# Side-chain swaps in a minibinder against a Collimonas DUF971 family protein

An arginine stands out at this site, placing a long, positively charged side chain where a β-strand gives way to a loop. The target is a DUF971 family protein from Collimonas, possibly a single domain of it, and the binder is an 80-residue minibinder. All structures and outcomes here are computed by a structural model and, though likely, have not been verified by measurement.

Target sequence: MKQVDTLSYLRNSNLLEIIRLDGSCLQITGRKLRLACRCGDCCSDRQQDLPPVDAEPAFKVEAVEAVGSYGIRLFFEDGHNRGIYPWSYLEQIGDMDIERRLPI

Starting binder sequence: GYEYYVKKNSLIIIVEKTGRIFYDRKGKLSIFLKKKGNKISIYLNKKSKKLLFLRIKTPNEDIIVLISPKSFAKRIAELQ

This is the structural model for those sequences.
Amino acid sequence: MKQVDTLSYLRNSNLLEIIRLDGSCLQITGRKLRLACRCGDCCSDRQQDLPPVDAEPAFKVEAVEAVGSYGIRLFFEDGHNRGIYPWSYLEQIGDMDIERRLPI
Amino acid sequence: GYEYYVKKNSLIIIVEKTGRIFYDRKGKLSIFLKKKGNKISIYLNKKSKKLLFLRIKTPNEDIIVLISPKSFAKRIAELQ
């Protein structure tokens, strides 16, 4: 695994871009980020088989915070802000096919 | 060329003369790229010991960035 060089969230495109030190790039949509949130509330909802959130503000990020050297915390426009995304988890999210499995 | 300085967890960037640099009282860094006619506005916030937290506004995007000072200087050089 390679170190992160730059993390950018493009708000108008709703796209998180991570550029690695070797120049390679990882792109993750805000929708994918929200659907992959592993905070306690989101984990509980999944364990209860509750339907995933399906409203536009829930998929857009208004703020990003660094969490030490470990990863980031995302603040979504619907007020959801408990999710922490380690760098290694962001790599895993990039490989997930979660957007394809959503309704319709 | 360009230069940058890091002082007490702050980053001061001097961008190559092909663009115009503007600092306002709110700590905003504005860069006008002559060749492209674009203006890039950068709001500098220090939230981390080793990383810059930036808000970059261009005509077509609104970007939140976490980046090291050295990588930021490289990215600014690429705008030349």
């Amino acid at each position: 695994m390679k170190q992160v060089d730059t993390l950018s969230y493009l708000r108008n495109s709703n796209l998180l871009e991570i550029i690695r030190l070797d120049g390679s790039c990882l792109q993750i949509t805000g929708r994918k980020l929200r659907l992959a949130c592993r905070c306690g509330d989101c984990c509980s909802d999944r364990q209860q088989d509750l339907p995933p959130v399906d409203a536009e503000p829930a998929f857009k990020v208004e703020a990003v915070e660094a969490v030490g050297s470990y990863g980031i915390r995302l603040f979504f426009e619907d007020g959801h802000n408990r999710g922490i995304y380690p760098w290694s988890y962001l790599e895993q999210i990039g490989d997930m096919d979660i957007e394809r499995r959503l309704p319709i | 060329g360009y230069e940058y300085y890091v002082k007490k967890n702050s980053l001061i960037i001097i961008v190559e003369k092909t663009g115009r640099i503007f600092y306002d009282r709110k700590g905003k860094l504005s860069i006008f790229l002559k060749k492209k006619g674009n203006k890039i506005s950068i709001y500098l916030n220090k939230k981390s010991k080793k990383l810059l937290f930036l808000r970059i506004k261009t005509p077509n995007e609104d970007i939140i960035v976490l980046i090291s000072p050295k990588s930021f200087a490289k990215r600014i050089a690429e705008l030349q």

The arginine is target R11. In the starting model, the binder's seventh strand runs alongside the target strand leading to it, with backbone hydrogen bonds from binder D62, I64 and L66 to target R11, Y9 and L7, respectively. Each mutant is built on and compared with the baseline, the best design up to that point. Residues belong to the binder unless assigned to the target.

## E61M, I63T and I64V

With E61M, I63T and I64V engineered in, the target is predicted to find the binder a looser partner. In the baseline, E61 hydrogen-bonds to the target's R11–S13 loop, I63 rests on target L10, and I64 lies against target Y9, R11 and V64. The mutant has no reliable placement. It gives up a carboxylate and trims both isoleucines, and these effects cannot be separated.

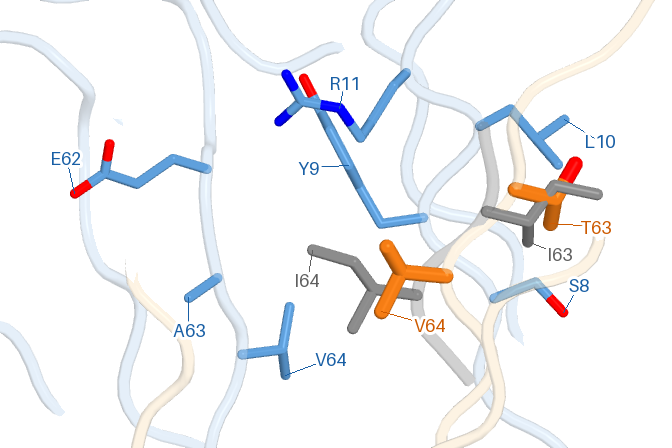
I64V and I63T near target Y9, L10, R11 and V64, with old side chains in gray, new ones in orange and target residues in blue. These views use one predicted model apiece and draw its polar contacts as dashes; the text follows the consensus of the predictions, so the two can differ.

## D62E

In a word, the prediction for D62E is worse. D62 lies against target R11 and forms a salt bridge with it. Glutamate keeps the charge and adds a methylene, yet the model cannot settle on a bound arrangement. The contacts do not explain why so conservative a swap falls short in this baseline.

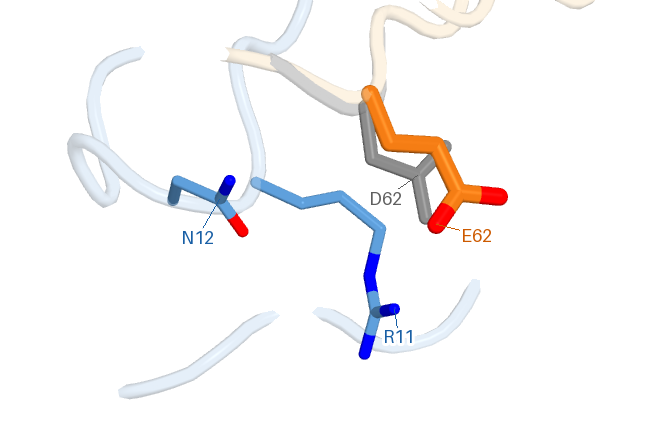
D62E beside target R11 and N12.

## L66R

With L66R installed, the model expects an inferior binder. Besides pairing with the target backbone, L66 sets its side chain against target A66. The mutant cannot be positioned with confidence, plausibly because a long, charged side chain is ill suited to this small nonpolar patch.

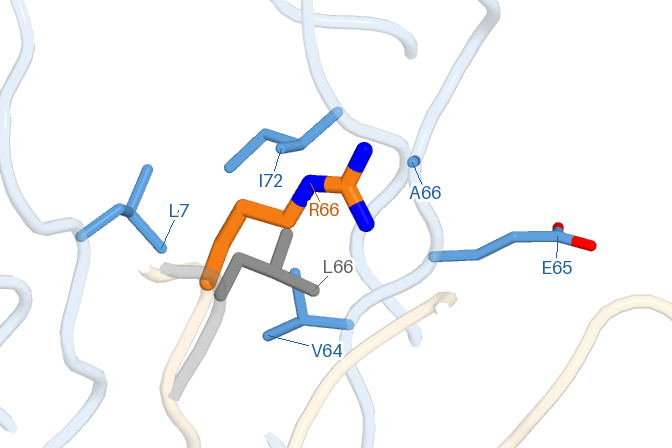
L66R near target L7, V64, A66 and I72.

## D62Q, I63V and I64F

Introducing D62Q, I63V and I64F should, by the model, loosen the complex. Glutamine cannot make the salt bridge to target R11, valine offers less surface to target L10, and phenylalanine puts a rigid ring where I64 meets target Y9 and V64. No dependable complex emerges, and any of these swaps could be responsible.

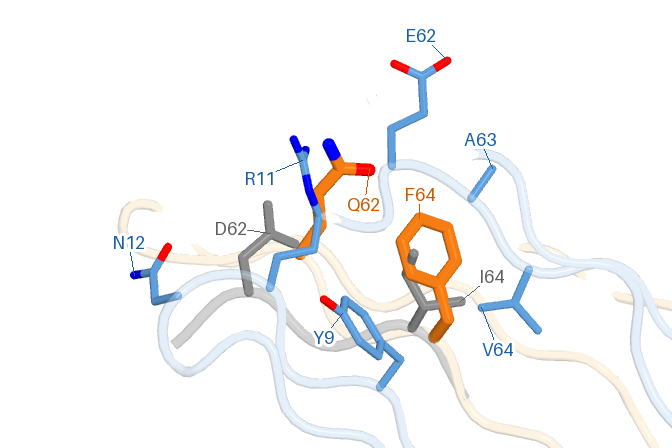
I64F and D62Q near target Y9, R11, N12 and V64.

## F53Y and L66F

The computed verdict on F53Y with L66F is worse. F53, on the sixth strand, only grazes target V64, while L66 sits against target A66. The mutant's binding mode is unresolved. Phenylalanine at 66 stays hydrophobic but may be the wrong shape, although the hydroxyl added at 53 could also contribute.

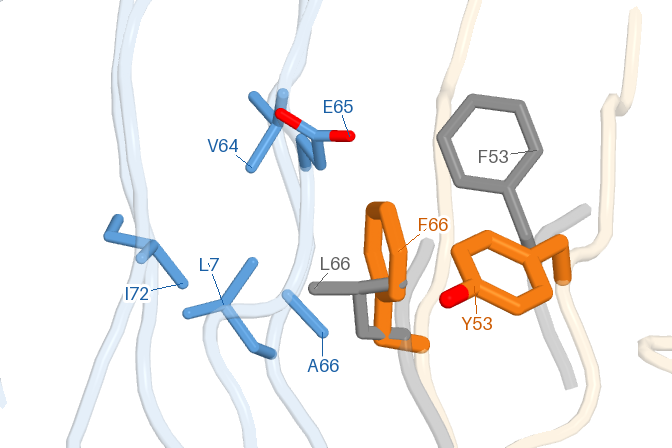
L66F and F53Y near target L7, V64 and A66.

## D62S

Carrying D62S, the design is predicted to be an inferior binder. Serine is short and neutral, so it cannot reproduce the salt bridge between D62 and target R11. The mutant finds no convincing position on the target, and the missing charge may be part of the reason.

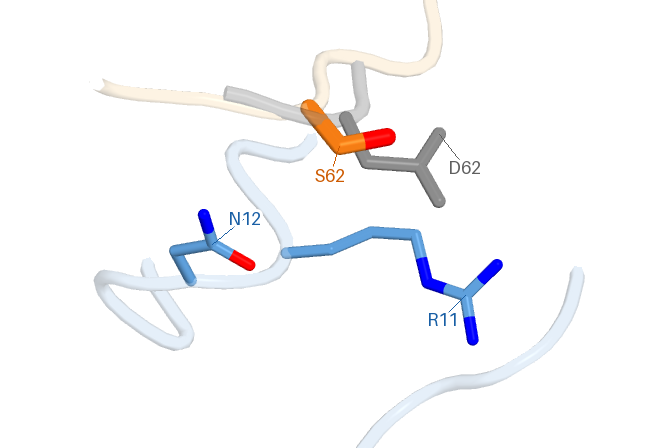
D62S beside target R11 and N12.

## E61G

If E61G is built in, the target is expected to hold the binder less tightly. E61, on the seventh strand, lies against target L10 and N12 and hydrogen-bonds to the backbone of target R11, N12 and S13, as well as to the S13 side chain. A carboxylate suits such a loop because it can accept hydrogen bonds from backbone amides and a hydroxyl together. Glycine offers nothing comparable, and the placement becomes uncertain.

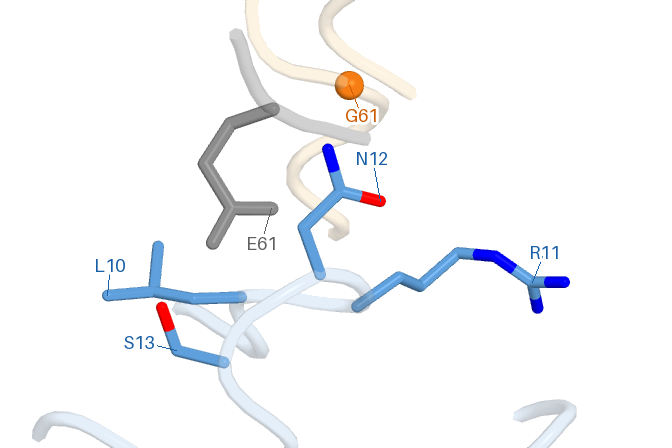
E61G at the target's L10–S13 segment.

## L66D and R75Y

For L66D with R75Y, the forecast is worse. Aspartate brings a charge to the nonpolar contact with target A66, while R75, in the binder's helix, makes only glancing contact with target T6 and I19. With no trustworthy complex to inspect, position 66 is the likelier cause, but the pair does not isolate it.

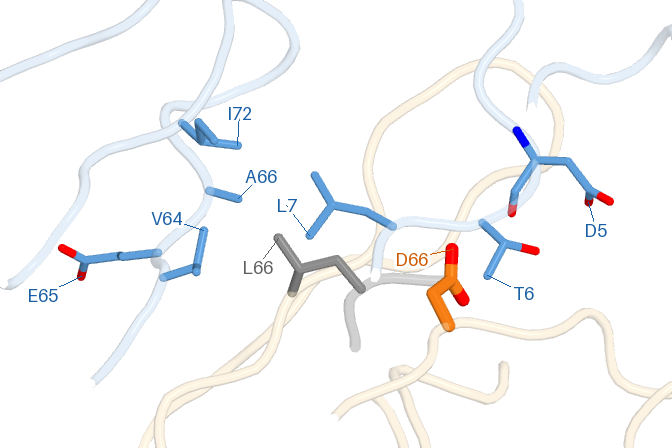
L66D near target L7, V64, A66 and I72.

## L66G and R75Q

With L66G and R75Q in place, the modelled binder is inferior. Glycine removes the side chain that covers target A66 and tends to destabilize strands, and glutamine removes a charge at the fringe of the interface. The model again fails to place the mutant reliably, and the swaps share the outcome.

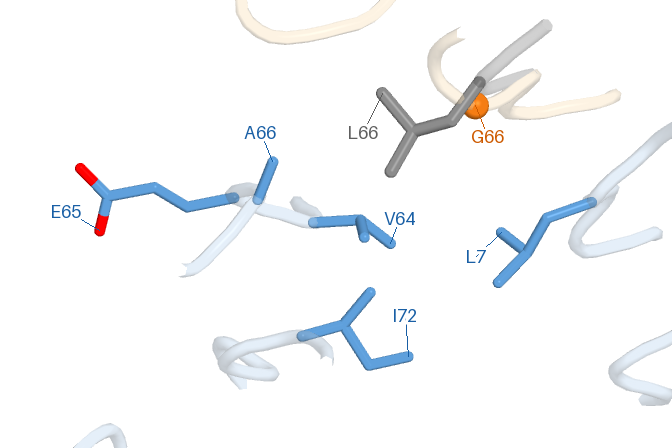
L66G near target L7, V64 and A66.

## F53E

If F53E is engineered in, the target is predicted to find the binder a tighter partner. Glutamate skims target V64 just as phenylalanine does, and elsewhere I64 loses its side-chain contact with target Y9. These contacts do not account for the gain, though they suggest that position 53 needs no aromatic ring. F53E joins the baseline.

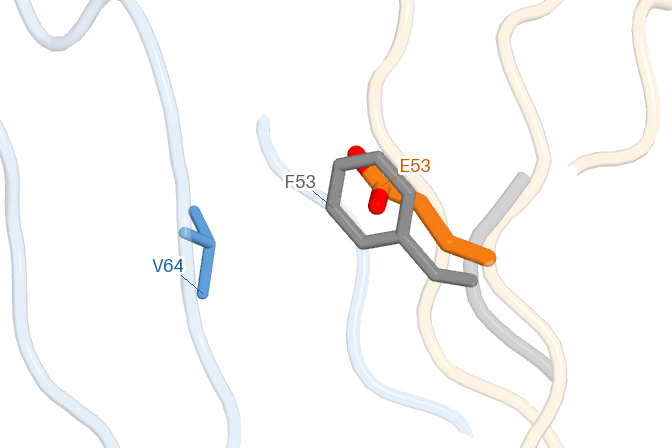
F53E beside target V64.

## K34D and I67T

In a word, the prediction for K34D with I67T is better. Position 34, on the fourth strand, makes no lasting target contact with either side chain. I67 merely leans on target T6, whereas T67 keeps that contact and adds hydrogen bonds to T6 and to the backbone of target D5. I64 also regains its contact with target Y9.

Threonine retains the β-branching that strands favor and offers a hydroxyl to a polar part of the target. That makes it a plausible source of the gain, although it is not tested apart from K34D. Both swaps are carried forward.

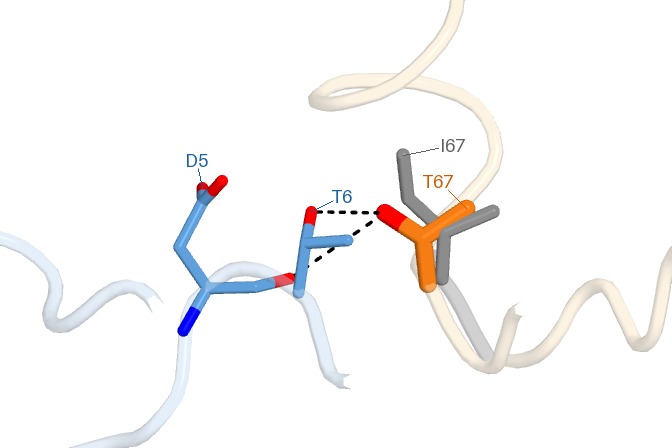
I67T beside target D5 and T6.

## D62Y

With D62Y installed, the model expects an inferior binder. Tyrosine keeps the backbone pairing and still lies against target R11, but the salt bridge is gone, and I64 loses its side-chain contacts with target Y9 and R11. R55 is no longer close to the like charge of target R11, which is evidently too little compensation. A ring appears to be a poor substitute for an acid here.

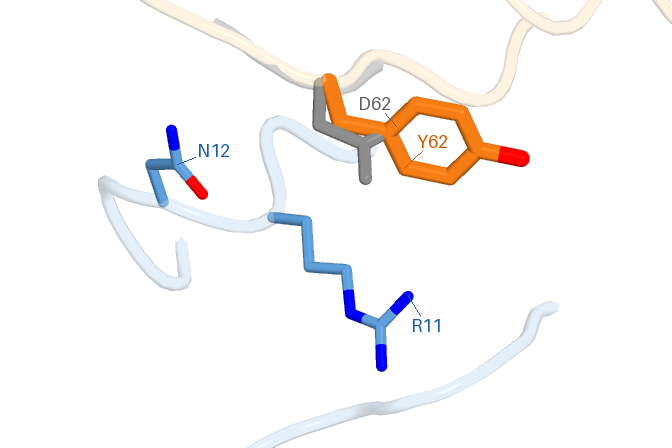
D62Y beside target R11 and N12.

## E61F

Introducing E61F is predicted to give the target a far looser partner. Phenylalanine could in principle cover target L10, but its ring cannot make the hydrogen bonds that E61 forms with the target's R11–S13 loop. No credible bound arrangement remains, suggesting that bulk alone is insufficient.

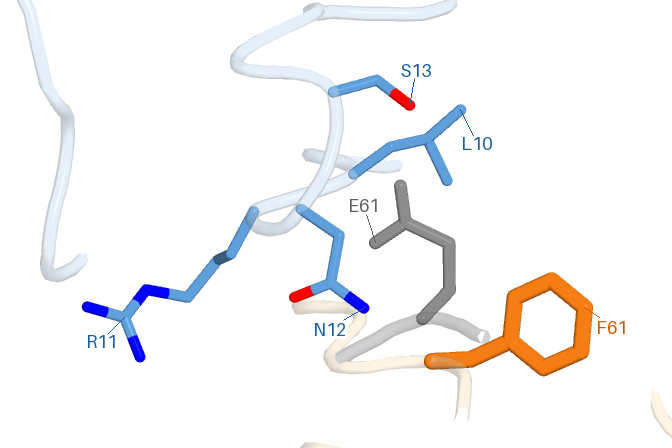
E61F at the target's L10–S13 segment.

## E61S

The computed verdict on E61S is much worse. Serine can hydrogen-bond, but its short, neutral side chain probably cannot span the target loop as glutamate does. The mutant's position is ill defined, so polarity alone also seems insufficient.

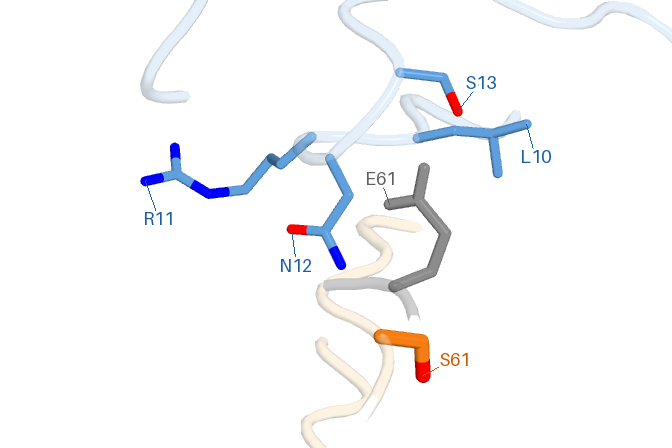
E61S near target L10, R11, N12 and S13.

## E61D and L66I

Carrying E61D and L66I, the design is predicted to be a greatly inferior binder. Aspartate keeps the charge with less reach toward the target loop. Isoleucine moves the branch point of L66, which in this baseline contacts target L7 as well as A66. The model cannot place the mutant with confidence, and either change in geometry could be the cause.

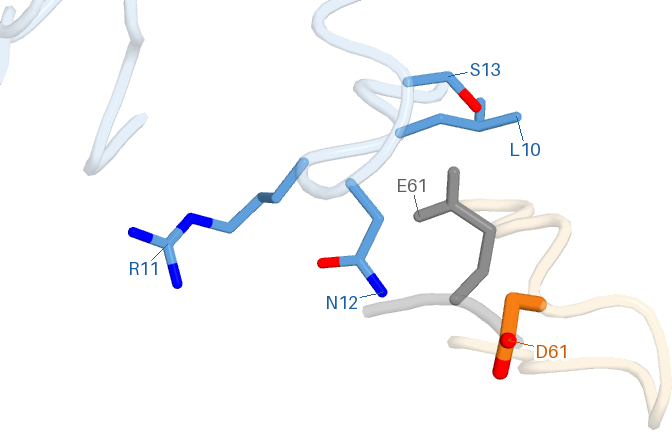
E61D near target L10–S13, with the mutant laid onto the earlier design's pose.

## D24L, D62E and V65I

With D24L, D62E and V65I engineered in, the target is predicted to find the binder a far tighter partner. Position 24, on the third strand, has no persistent target contact before or after, and I65 brushes target T6, L7 and S8 as V65 does. Binder E62 preserves the backbone pairing, side-chain contact and salt bridge with target R11. Meanwhile R55 is no longer near the like charge of target R11 and gains a hydrogen bond to the backbone of the target's own E62.

Relief of that repulsion may help, as may better packing within the binder. D62E alone fares worse in the starting design, so its effect may depend on context, or the other swaps may supply the gain. All three enter the baseline.

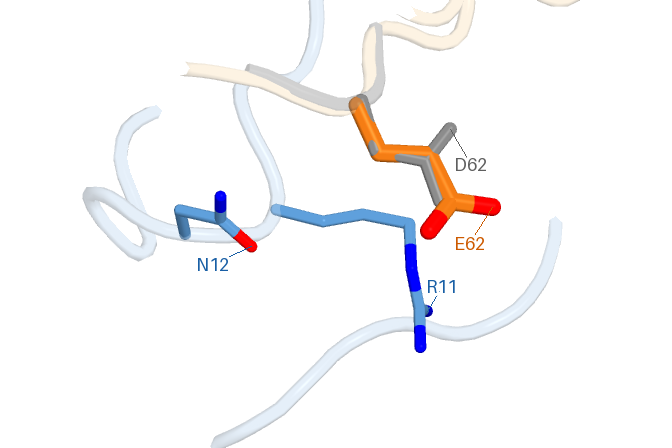
D62E beside target R11 and N12.

## T67P

In short, the forecast for T67P is much worse. Proline lacks the hydroxyl suited to hydrogen bonding with target D5 and T6, and its ring constrains the backbone right beside the pairing of L66 with target L7. The mutant has no reliable binding mode, perhaps because the strand is distorted.

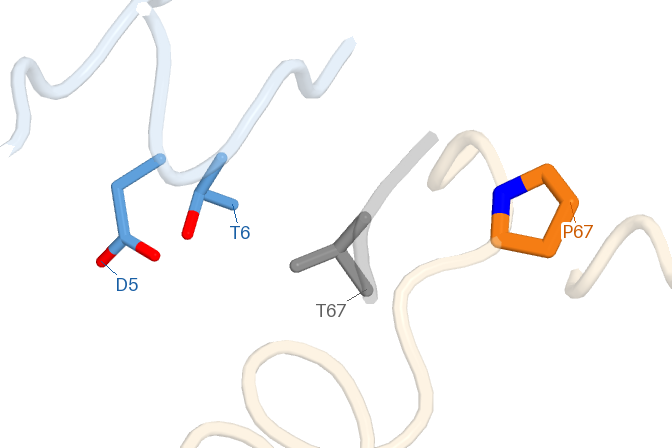
T67P beside target D5 and T6.

## K46F and E61K

With K46F and E61K installed, the modelled binder is far inferior. K46, on the fifth strand, grazes target E65, whereas F46 makes no stable contact. K61 only brushes target N12, and the hydrogen bonds of E61 to the loop vanish. A backbone hydrogen bond to target N12 shifts from N60 to binder E62, and R55 is again close to target R11. Charge reversal at 61 is the probable cause, since lysine cannot accept hydrogen bonds from the loop, although K46F is not tested separately.

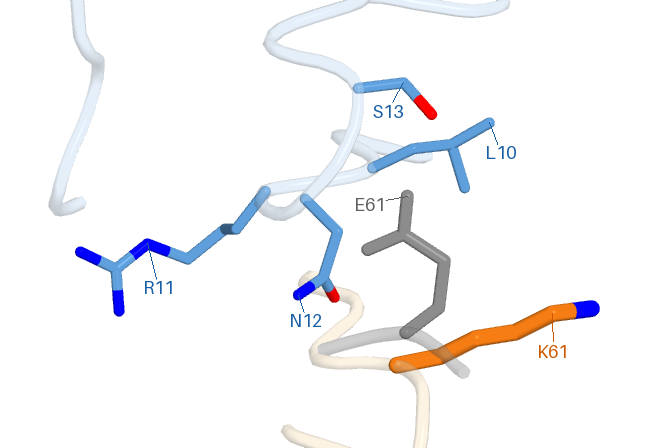
E61K at the target's L10–S13 segment.

## What the predictions favor at this site

The best design overall carries D24L, K34D, F53E, D62E, V65I and I67T. It is predicted to bind far better than the starting design, and its interface is modelled with confidence.

Final binder sequence: GYEYYVKKNSLIIIVEKTGRIFYLRKGKLSIFLDKKGNKISIYLNKKSKKLLELRIKTPNEEIIILTSPKSFAKRIAELQ

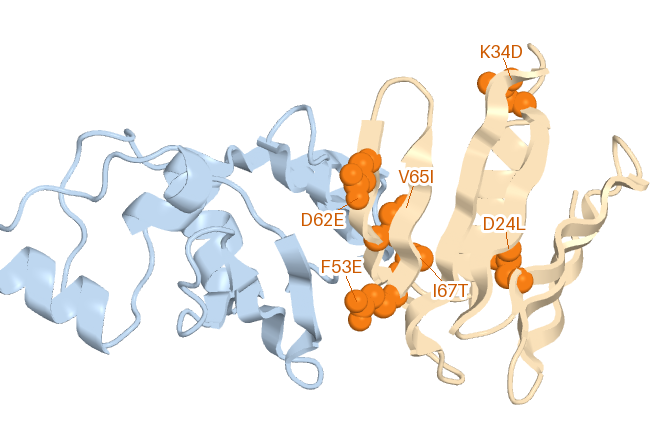
The final complex, with the target in pale blue, the binder in pale orange and side chains that differ from the start as orange spheres.

The predictions favor an intact binder strand whose backbone pairs with target R11, Y9 and L7 through positions 62, 64 and 66. The clearest side-chain preference is glutamate at 61, which engages the target's R11–S13 loop, and every mutant replacing it fares worse. Position 62 favors an acid opposite target R11, with the choice of aspartate or glutamate apparently depending on the rest of the design.

The middle of the strand favors aliphatic side chains: leucine at 66 against target L7, V64 and A66, and isoleucines at 63 and 64, although those two are varied only in combination. The polar end accommodates threonine at 67, which hydrogen-bonds to target D5 and T6. Hydrogen bonds from R55, N60 and S71 to target E62, N12 and D5, respectively, complete the interface, and peripheral position 53 favors glutamate over phenylalanine.

The models argue against removing the acids at 61 and 62, putting arginine at 66 or placing proline at 67. Even conservative swaps at 61 and 66 call for caution.